# Side-chain mutations in a minibinder against glutamyl-tRNA amidotransferase

The target was a protein annotated as glutamyl-tRNA amidotransferase, from a candidate phylum of bacteria, and the sequence may represent a single domain. The site was mostly helical, with a short loop and a mix of charged and hydrophobic side chains.

Target sequence: MSLTQDIRKNMFEASKVGDTKCADILKMVLADIKNEEIVLGESLTDEQVLKVLRKQKKRVEDSIEGFTKMNREDLISKEKEQLKVLETYLPALMSEEDITKVIKKVIDESGASSMRDMGLVMGKSMKELGDMADGNTVRNIVQGLLS

The starting design was a helical minibinder of 93 residues: MREGETLGELLRRLYEEDRERIEEVAATGKARYIARRLLRLAESLRQLAFTLAFMAAFMPEARREYERLARSKSRDEEGSMRELRRILRRLLR

Backbone model:
């Protein structure tokens, strides 16, 4: 089942049980997906859907910031509920411990042994980790393991 | 709404209490999106009134409606909510 189909299924289930906050944010995500599909001329891949979800997460975070600045804490709890819904579809950022495990595996498999291999290890590590790790965090760990 | 407070008094109070904060956020490139979120989330007269007050800081048409309603002596909460929803939906269409 594609991520789009998952989101659509969960939106309908939320509507059926009266979870309007969940249904509303998922409807907005599905509308954004549809708009992107029209622009692209084809269905979105799961990777492209993750980008839509991250964009919507940023929009909700911006609203929380604005509500905070305007002293409107009465609205923030509702926005945080919707933020949690979006986060259920997004991979969590990996812990440094788990990132280190991936980097050690890359080092072992490539035979890397020194800072001369830094570029190789960085390239392979970022390819495997993707969006789940901050690039500066990965760099610091690689440097620590190869130095 | 405070006991005995008119719609006009509520609108003026909401703007005056947080004028600088409202104006700061209203000056951002995100103001219209935030207004749409405020309207979507609003469930009370206070929340709808705040939405109009916020929009008045960056939208001339909202400013005109704010100034008109700031003179309102209405204490009819349900009527005021219906009028505010109609106005806000039109402005954010």
């Amino acid at each position: 089942m594609s991520l789009t189909q998952d989101i659509r299924k969960n939106m309908f289930e939320a509507s059926k049980v009266g979870d309007t906050k969940c249904a509303d944010i998922l409807k907005m995500v599905l509308a954004d997906i549809k708009n992107e599909e029209i622009v692209l001329g084809e269905s979105l891949t799961d990777e492209q859907v993750l980008k839509v979800l991250r964009k919507q997460k940023k929009r909700v975070e911006d609203s929380i910031e604005g509500f905070t600045k305007m002293n409107r804490e009465d609205l923030i709890s509702k926005e945080k509920e919707q933020l949690k819904v979006l986060e259920t579809y997004l991979p969590a950022l990996m812990s440094e411990e788990d990132i280190t495990k991936v980097i050690k595996k890359v080092i072992d498999e490539s035979g890397a042994s020194s800072m001369r291999d830094m570029g190789l290890v960085m390239g392979k590590s970022m390819k495997e980790l993707g969006d789940m790790a901050d690039g500066n965090t990965v760099r610091n760990i690689v440097q620590g393991l190869l130095s | 709404m405070r006991e005995g407070e008119t719609l006009g008094e509520l609108l003026r109070r909401l703007y005056e209490e947080d004028r600088e904060r409202i104006e700061e956020v209203a000056a951002t490139g995100k103001a219209r999106y935030i207004a749409r979120r405020l309207l979507r989330l609003a469930e009370s007269l206070r929340q709808l009134a705040f939405t109009l007050a916020f929009m008045a800081a960056f939208m001339p048409e909202a400013r005109r409606e704010y100034e008109r309603l700031a003179r309102s002596k209405s204490r009819d909460e349900e009527g005021s909510m219906r009028e505010l929803r109609r106005i806000l939906r039109r402005l954010l269409r």

All structures and binding changes were predicted by computer, with nothing measured at the bench. Each step made one mutation in the best design so far, initially the starting binder.

## Step 1: tryptophan in place of Phe50

Phe50, on the binder's third helix, lay against target Met70 and Arg72. It was changed to tryptophan, and a large impairment of predicted binding followed. The variant had no reliable placement on the target, perhaps because the double ring was too big for the space.

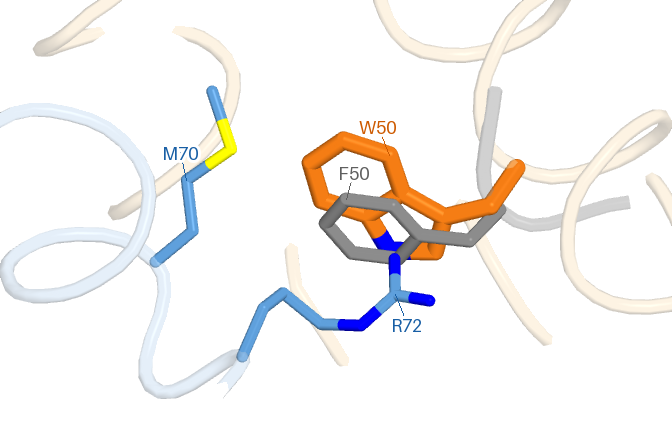
Tryptophan (orange) in place of binder Phe50 (gray), with target Met70 and Arg72 (blue). In every panel, a dashed line is a polar contact in that particular model; the text follows the consensus of the predictions, so the two can differ.

## Step 2: isoleucine in place of Val25

Val25, on the binder's first helix, touched target Lys69 and Met70. Carrying isoleucine there, the binder was predicted to be far weaker than the starting design. Its bound arrangement became uncertain, suggesting little room for even one more carbon.

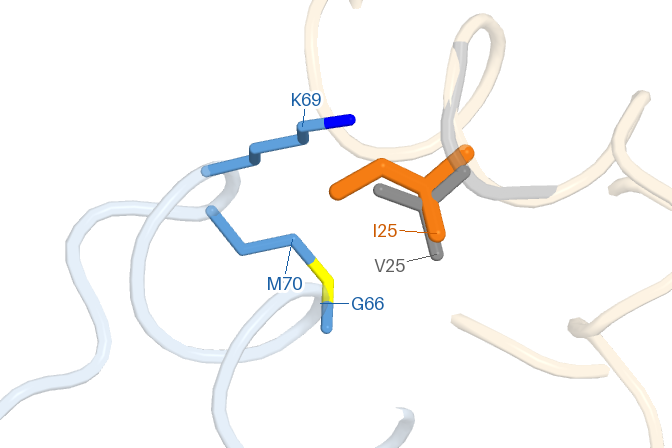
Isoleucine in place of Val25, with target Gly66, Lys69 and Met70.

## Step 3: aspartate in place of Glu24

Binder Glu24, on the first helix, only grazed target Lys69. With aspartate, predicted engagement was roughly preserved, and the mutation was not kept. The shorter acid held no consistent contact, and binder Leu41 lost its backbone hydrogen bond to target Lys78. Neither difference seemed to matter much.

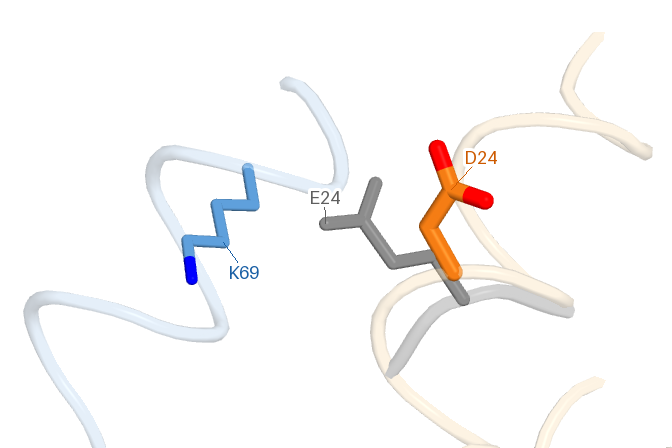
Aspartate in place of Glu24, with target Lys69.

## Step 4: tyrosine in place of Phe50

Tyrosine added a hydroxyl to the binder ring that met target Met70 and Arg72. In predicted binding, this was a long way backward from the starting design. No convincing complex emerged. The hydroxyl may have crowded the site or been buried without a partner.

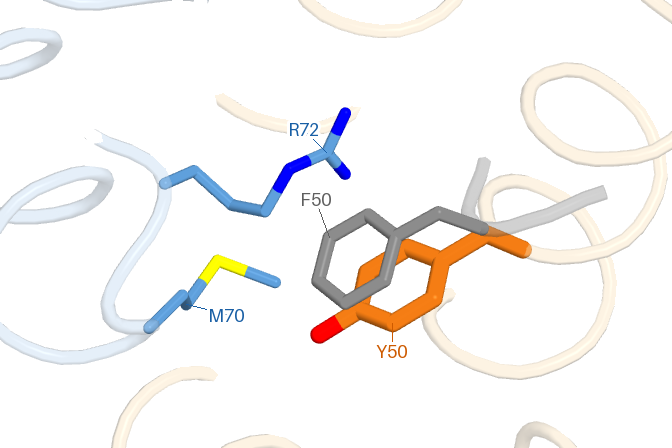
Tyrosine in place of Phe50, with target Met70 and Arg72.

## Step 5: leucine in place of Arg37

Arg37, on the binder's second helix, touched the target at Ser63, formed a salt bridge with Glu79 and hydrogen-bonded to Gln82. The leucine variant was expected to bind far less tightly than the starting design. It could not be placed with confidence, probably because leucine can make neither polar interaction.

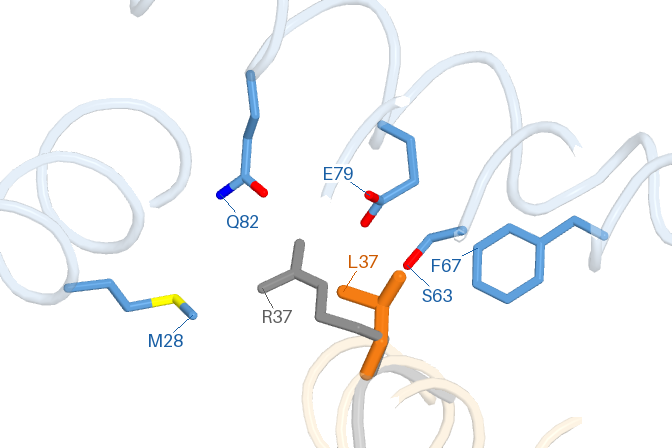
Leucine in place of Arg37, overlaid on the earlier design's pose, with target Ser63, Glu79 and Gln82.

## Step 6: tyrosine in place of Lys30

Binder Lys30, on the second helix, formed a salt bridge with target Asp62 but sat near the like charge of target Lys58. When tyrosine was tried, computed binding worsened sharply. The binder's position became ill defined, suggesting that the salt bridge was worth more than any relief from repulsion.

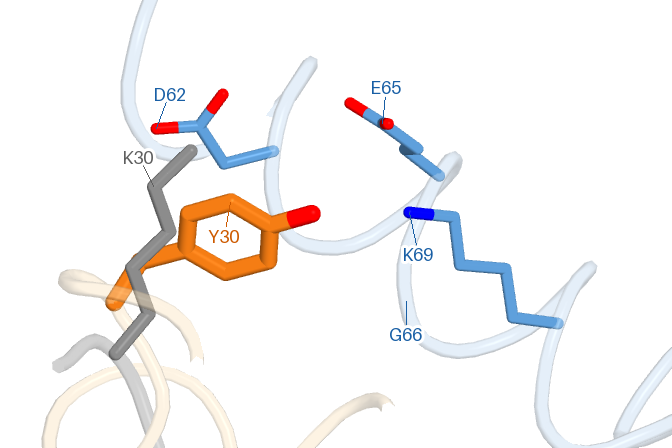
Tyrosine in place of Lys30, with target Asp62, Glu65, Gly66 and Lys69.

## Step 7: methionine in place of Phe50

The binder's ring against target Met70 and Arg72 was exchanged for flexible methionine. What followed was a severe loss of predicted binding, with no dependable pose. Together with the tryptophan and tyrosine results, this implied that the site favored phenylalanine's particular size and flat, nonpolar shape.

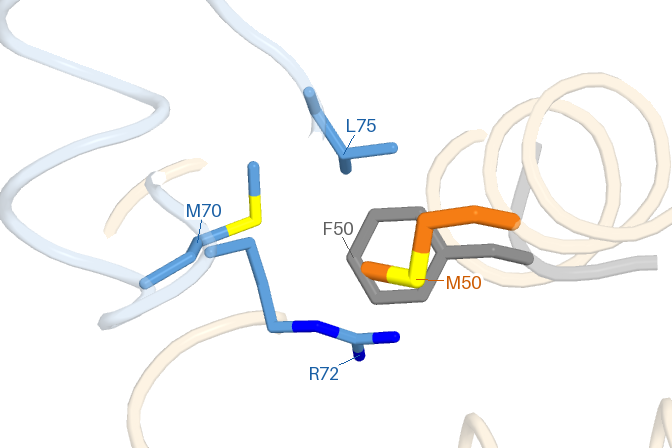
Methionine in place of Phe50, with target Met70, Arg72 and Leu75.

## Step 8: tryptophan in place of Glu24

Binder Glu24 had only marginal contact with target Lys69. Carrying tryptophan instead, the binder was modelled as far weaker than the starting design, and its placement was unreliable. So light a contact did not explain the loss, although the tolerance of aspartate hinted that charge or modest size mattered.

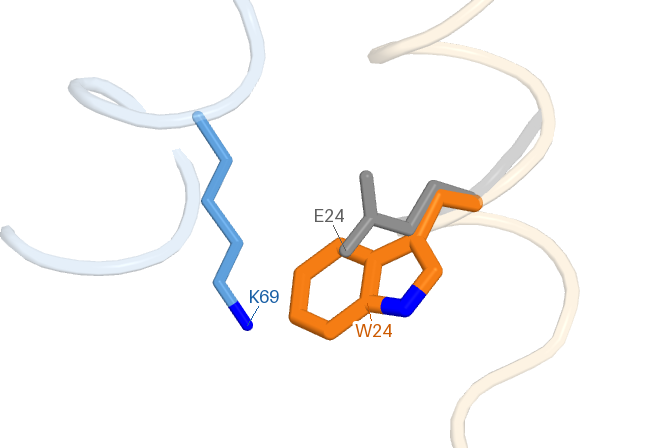
Tryptophan in place of Glu24, overlaid on the earlier design's pose, with target Lys69.

## Step 9: alanine in place of Leu38

Binder Leu38, on the second helix, rested on target Phe67. When the binder took on alanine, its predicted engagement was greatly enhanced, and this became the best design so far. Ala38 still touched Phe67, and binder Asp18 gained a hydrogen bond to target Asn71. The smaller side chain may have relieved crowding and let the helices settle better against the target.

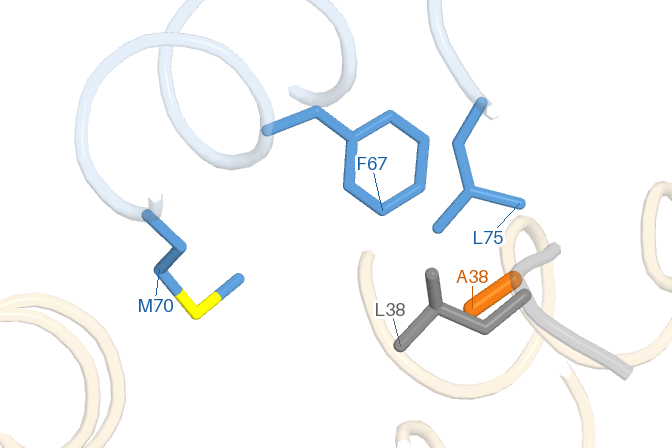
Alanine in place of Leu38, with target Phe67, Met70 and Leu75.

## Step 10: tyrosine in place of Arg37

In the Ala38 design, tyrosine replaced the arginine that bonded to target Glu79 and Gln82. In terms of predicted binding, it was a major setback. Tyr37 touched target Met28, Arg59, Val60 and Ser63 and hydrogen-bonded to Gln56, while binder Tyr33 gained a hydrogen bond to target Arg59. These new contacts apparently could not make up for arginine's polar interactions, which leucine had also lacked.

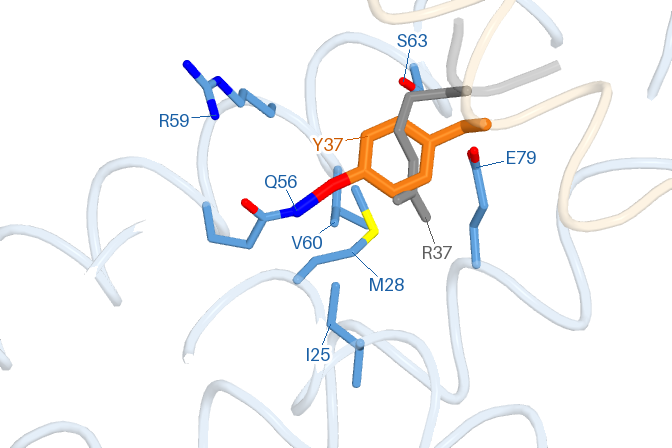
Tyrosine in place of Arg37, with target Met28, Gln56, Arg59, Val60, Ser63 and Glu79.

## Step 11: methionine in place of Tyr33

Binder Tyr33, on the second helix, leaned on target Arg59. The methionine variant was expected to bind more tightly than the best design so far, and Met33 was carried forward with Ala38. It touched the same arginine, so the contacts did not explain the gain. Possibly a flexible chain fitted that long side chain better.

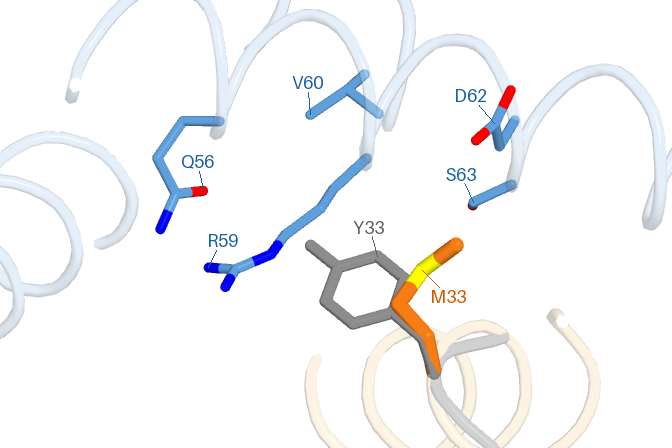
Methionine in place of Tyr33, with target Gln56, Arg59, Val60, Asp62 and Ser63.

## Step 12: leucine in place of Glu43

Glu43, in a binder loop, formed a salt bridge with target Lys78. With leucine there, computed binding fell far below that of the best design so far. No trustworthy pose remained, plausibly because the lysine had lost its opposite charge.

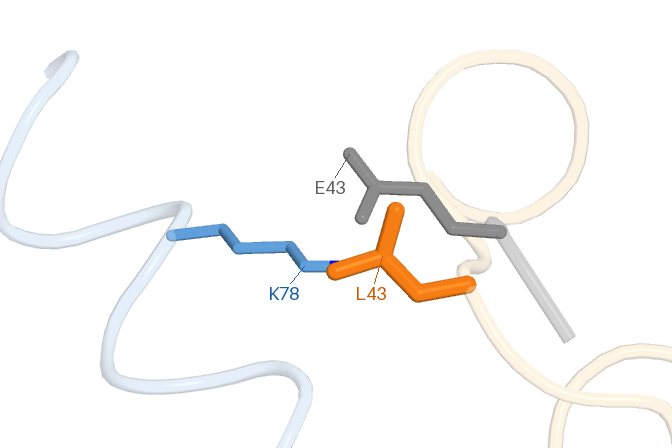
Leucine in place of Glu43, overlaid on the earlier design's pose, with target Lys78.

## Step 13: methionine in place of Asp18

Binder Asp18, on the first helix, at this point only brushed target Met70 and Asn71. It was changed to methionine, and predicted binding declined. Met18 found no steady partner on the target. A short polar side chain may be better suited to the neighborhood of Asn71.

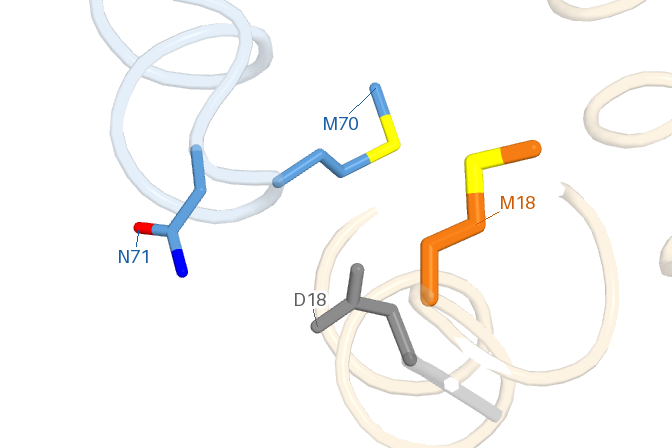
Methionine in place of Asp18, with target Met70 and Asn71.

## Step 14: tyrosine in place of Val25

Binder Val25 now sat against target Gly66 as well as Lys69 and Met70. Carrying tyrosine, the binder was predicted to be much weaker than the best design so far. It had no well-defined bound position, likely because a ring could not fit where the helices ran so close.

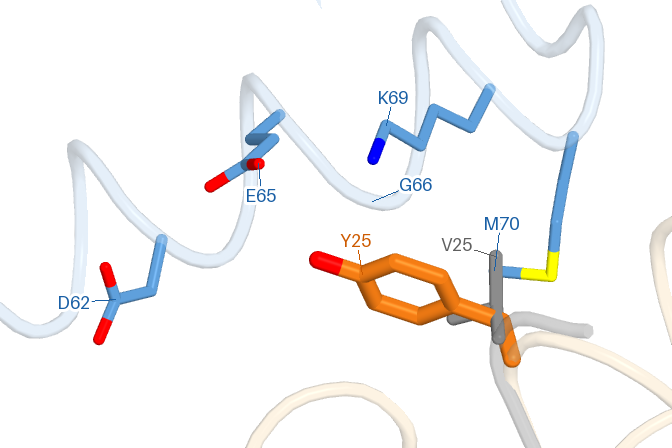
Tyrosine in place of Val25, with target Asp62, Glu65, Gly66, Lys69 and Met70.

## Step 15: leucine in place of Val25

Leucine lengthened the binder side chain facing target Gly66, Lys69 and Met70 and moved its branch outward. Once the binder took it on, predicted engagement was badly impaired, and the pose was again uncertain. All three replacements were larger than valine, which pointed to a size limit.

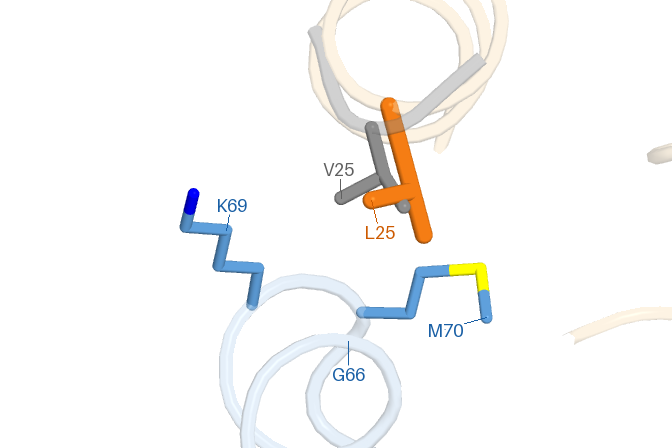
Leucine in place of Val25, with target Gly66, Lys69 and Met70.

## Step 16: isoleucine in place of Gln47

Binder Gln47, on the third helix, hydrogen-bonded to target Asp74 and Lys78 and touched Leu75. In predicted binding, isoleucine was neither a gain nor a loss, and glutamine stayed. Ile47 lay against target Leu75 and Lys78, so nonpolar contact may have offset the lost hydrogen bonds.

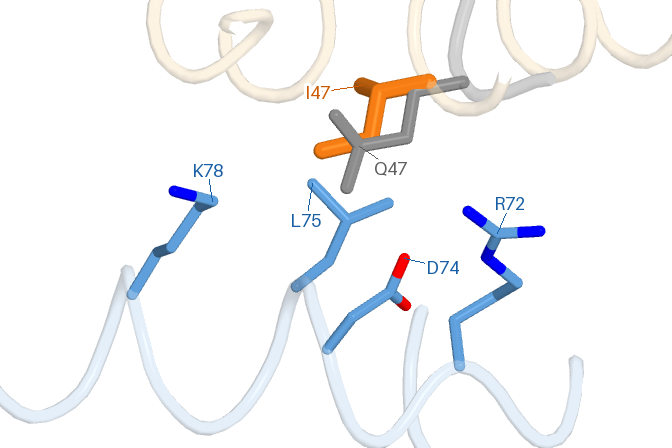
Isoleucine in place of Gln47, with target Arg72, Asp74, Leu75 and Lys78.

## Step 17: glycine in place of Arg21

Binder Arg21, on the first helix, touched target Lys69 and Asn71 and hydrogen-bonded to the latter. The glycine variant was expected to bind more tightly than the best design so far, and it was kept. Gly21 scarcely reached target Lys69 and Met70, but binder Asp18 now pressed against target Met70 and Asn71, and binder Glu24 against Lys69. Removing a long, positive side chain may have let these acidic neighbors move in.

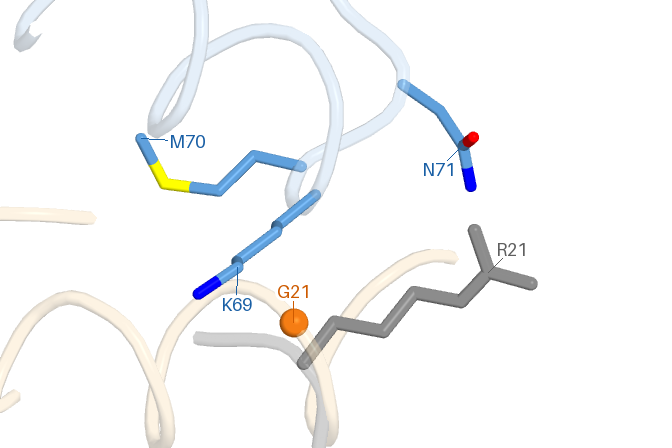
Glycine in place of Arg21, with target Lys69, Met70 and Asn71.

## The final design

The best design overall carried alanine in place of Leu38, methionine in place of Tyr33 and glycine in place of Arg21. It ranked far above the start in predicted binding, and its interface was modelled with confidence.

Final sequence: MREGETLGELLRRLYEEDREGIEEVAATGKARMIARRALRLAESLRQLAFTLAFMAAFMPEARREYERLARSKSRDEEGSMRELRRILRRLLR

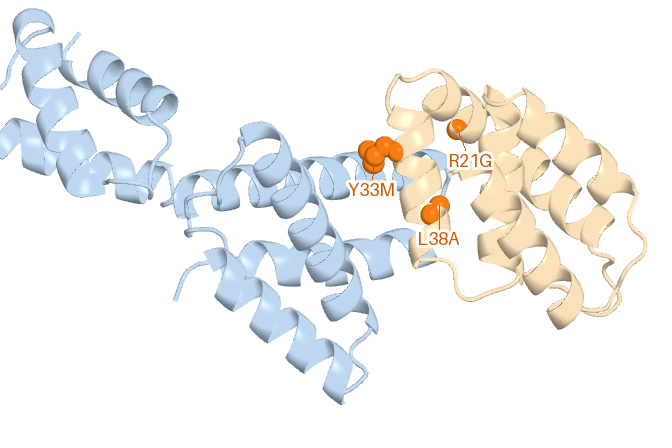
The final complex, with the target pale blue, the binder pale orange and the side chains that differ from the start as orange spheres.

## What this target wants from a binder

The predictions favored a close hydrophobic fit around target Phe67 and Met70. On the binder, that meant phenylalanine at 50, valine at 25 and alanine at 38, with Ile22, Ile34 and Phe54 making further, untested contacts. Nearby, methionine was preferred to tyrosine at 33, and glycine to arginine at 21.

They also favored complementary charges around that patch: binder Lys30 with target Asp62, binder Arg37 with target Glu79, and binder Glu43 with target Lys78 and, in the final design, Lys21. Acids did better than larger hydrophobic residues at binder positions 18 and 24, while 47 accepted glutamine or isoleucine.

The changes to avoid, by these predictions, were enlarging Val25, replacing Phe50 even with a close relative, and trading the salt bridges at 30, 37 or 43 for uncharged side chains.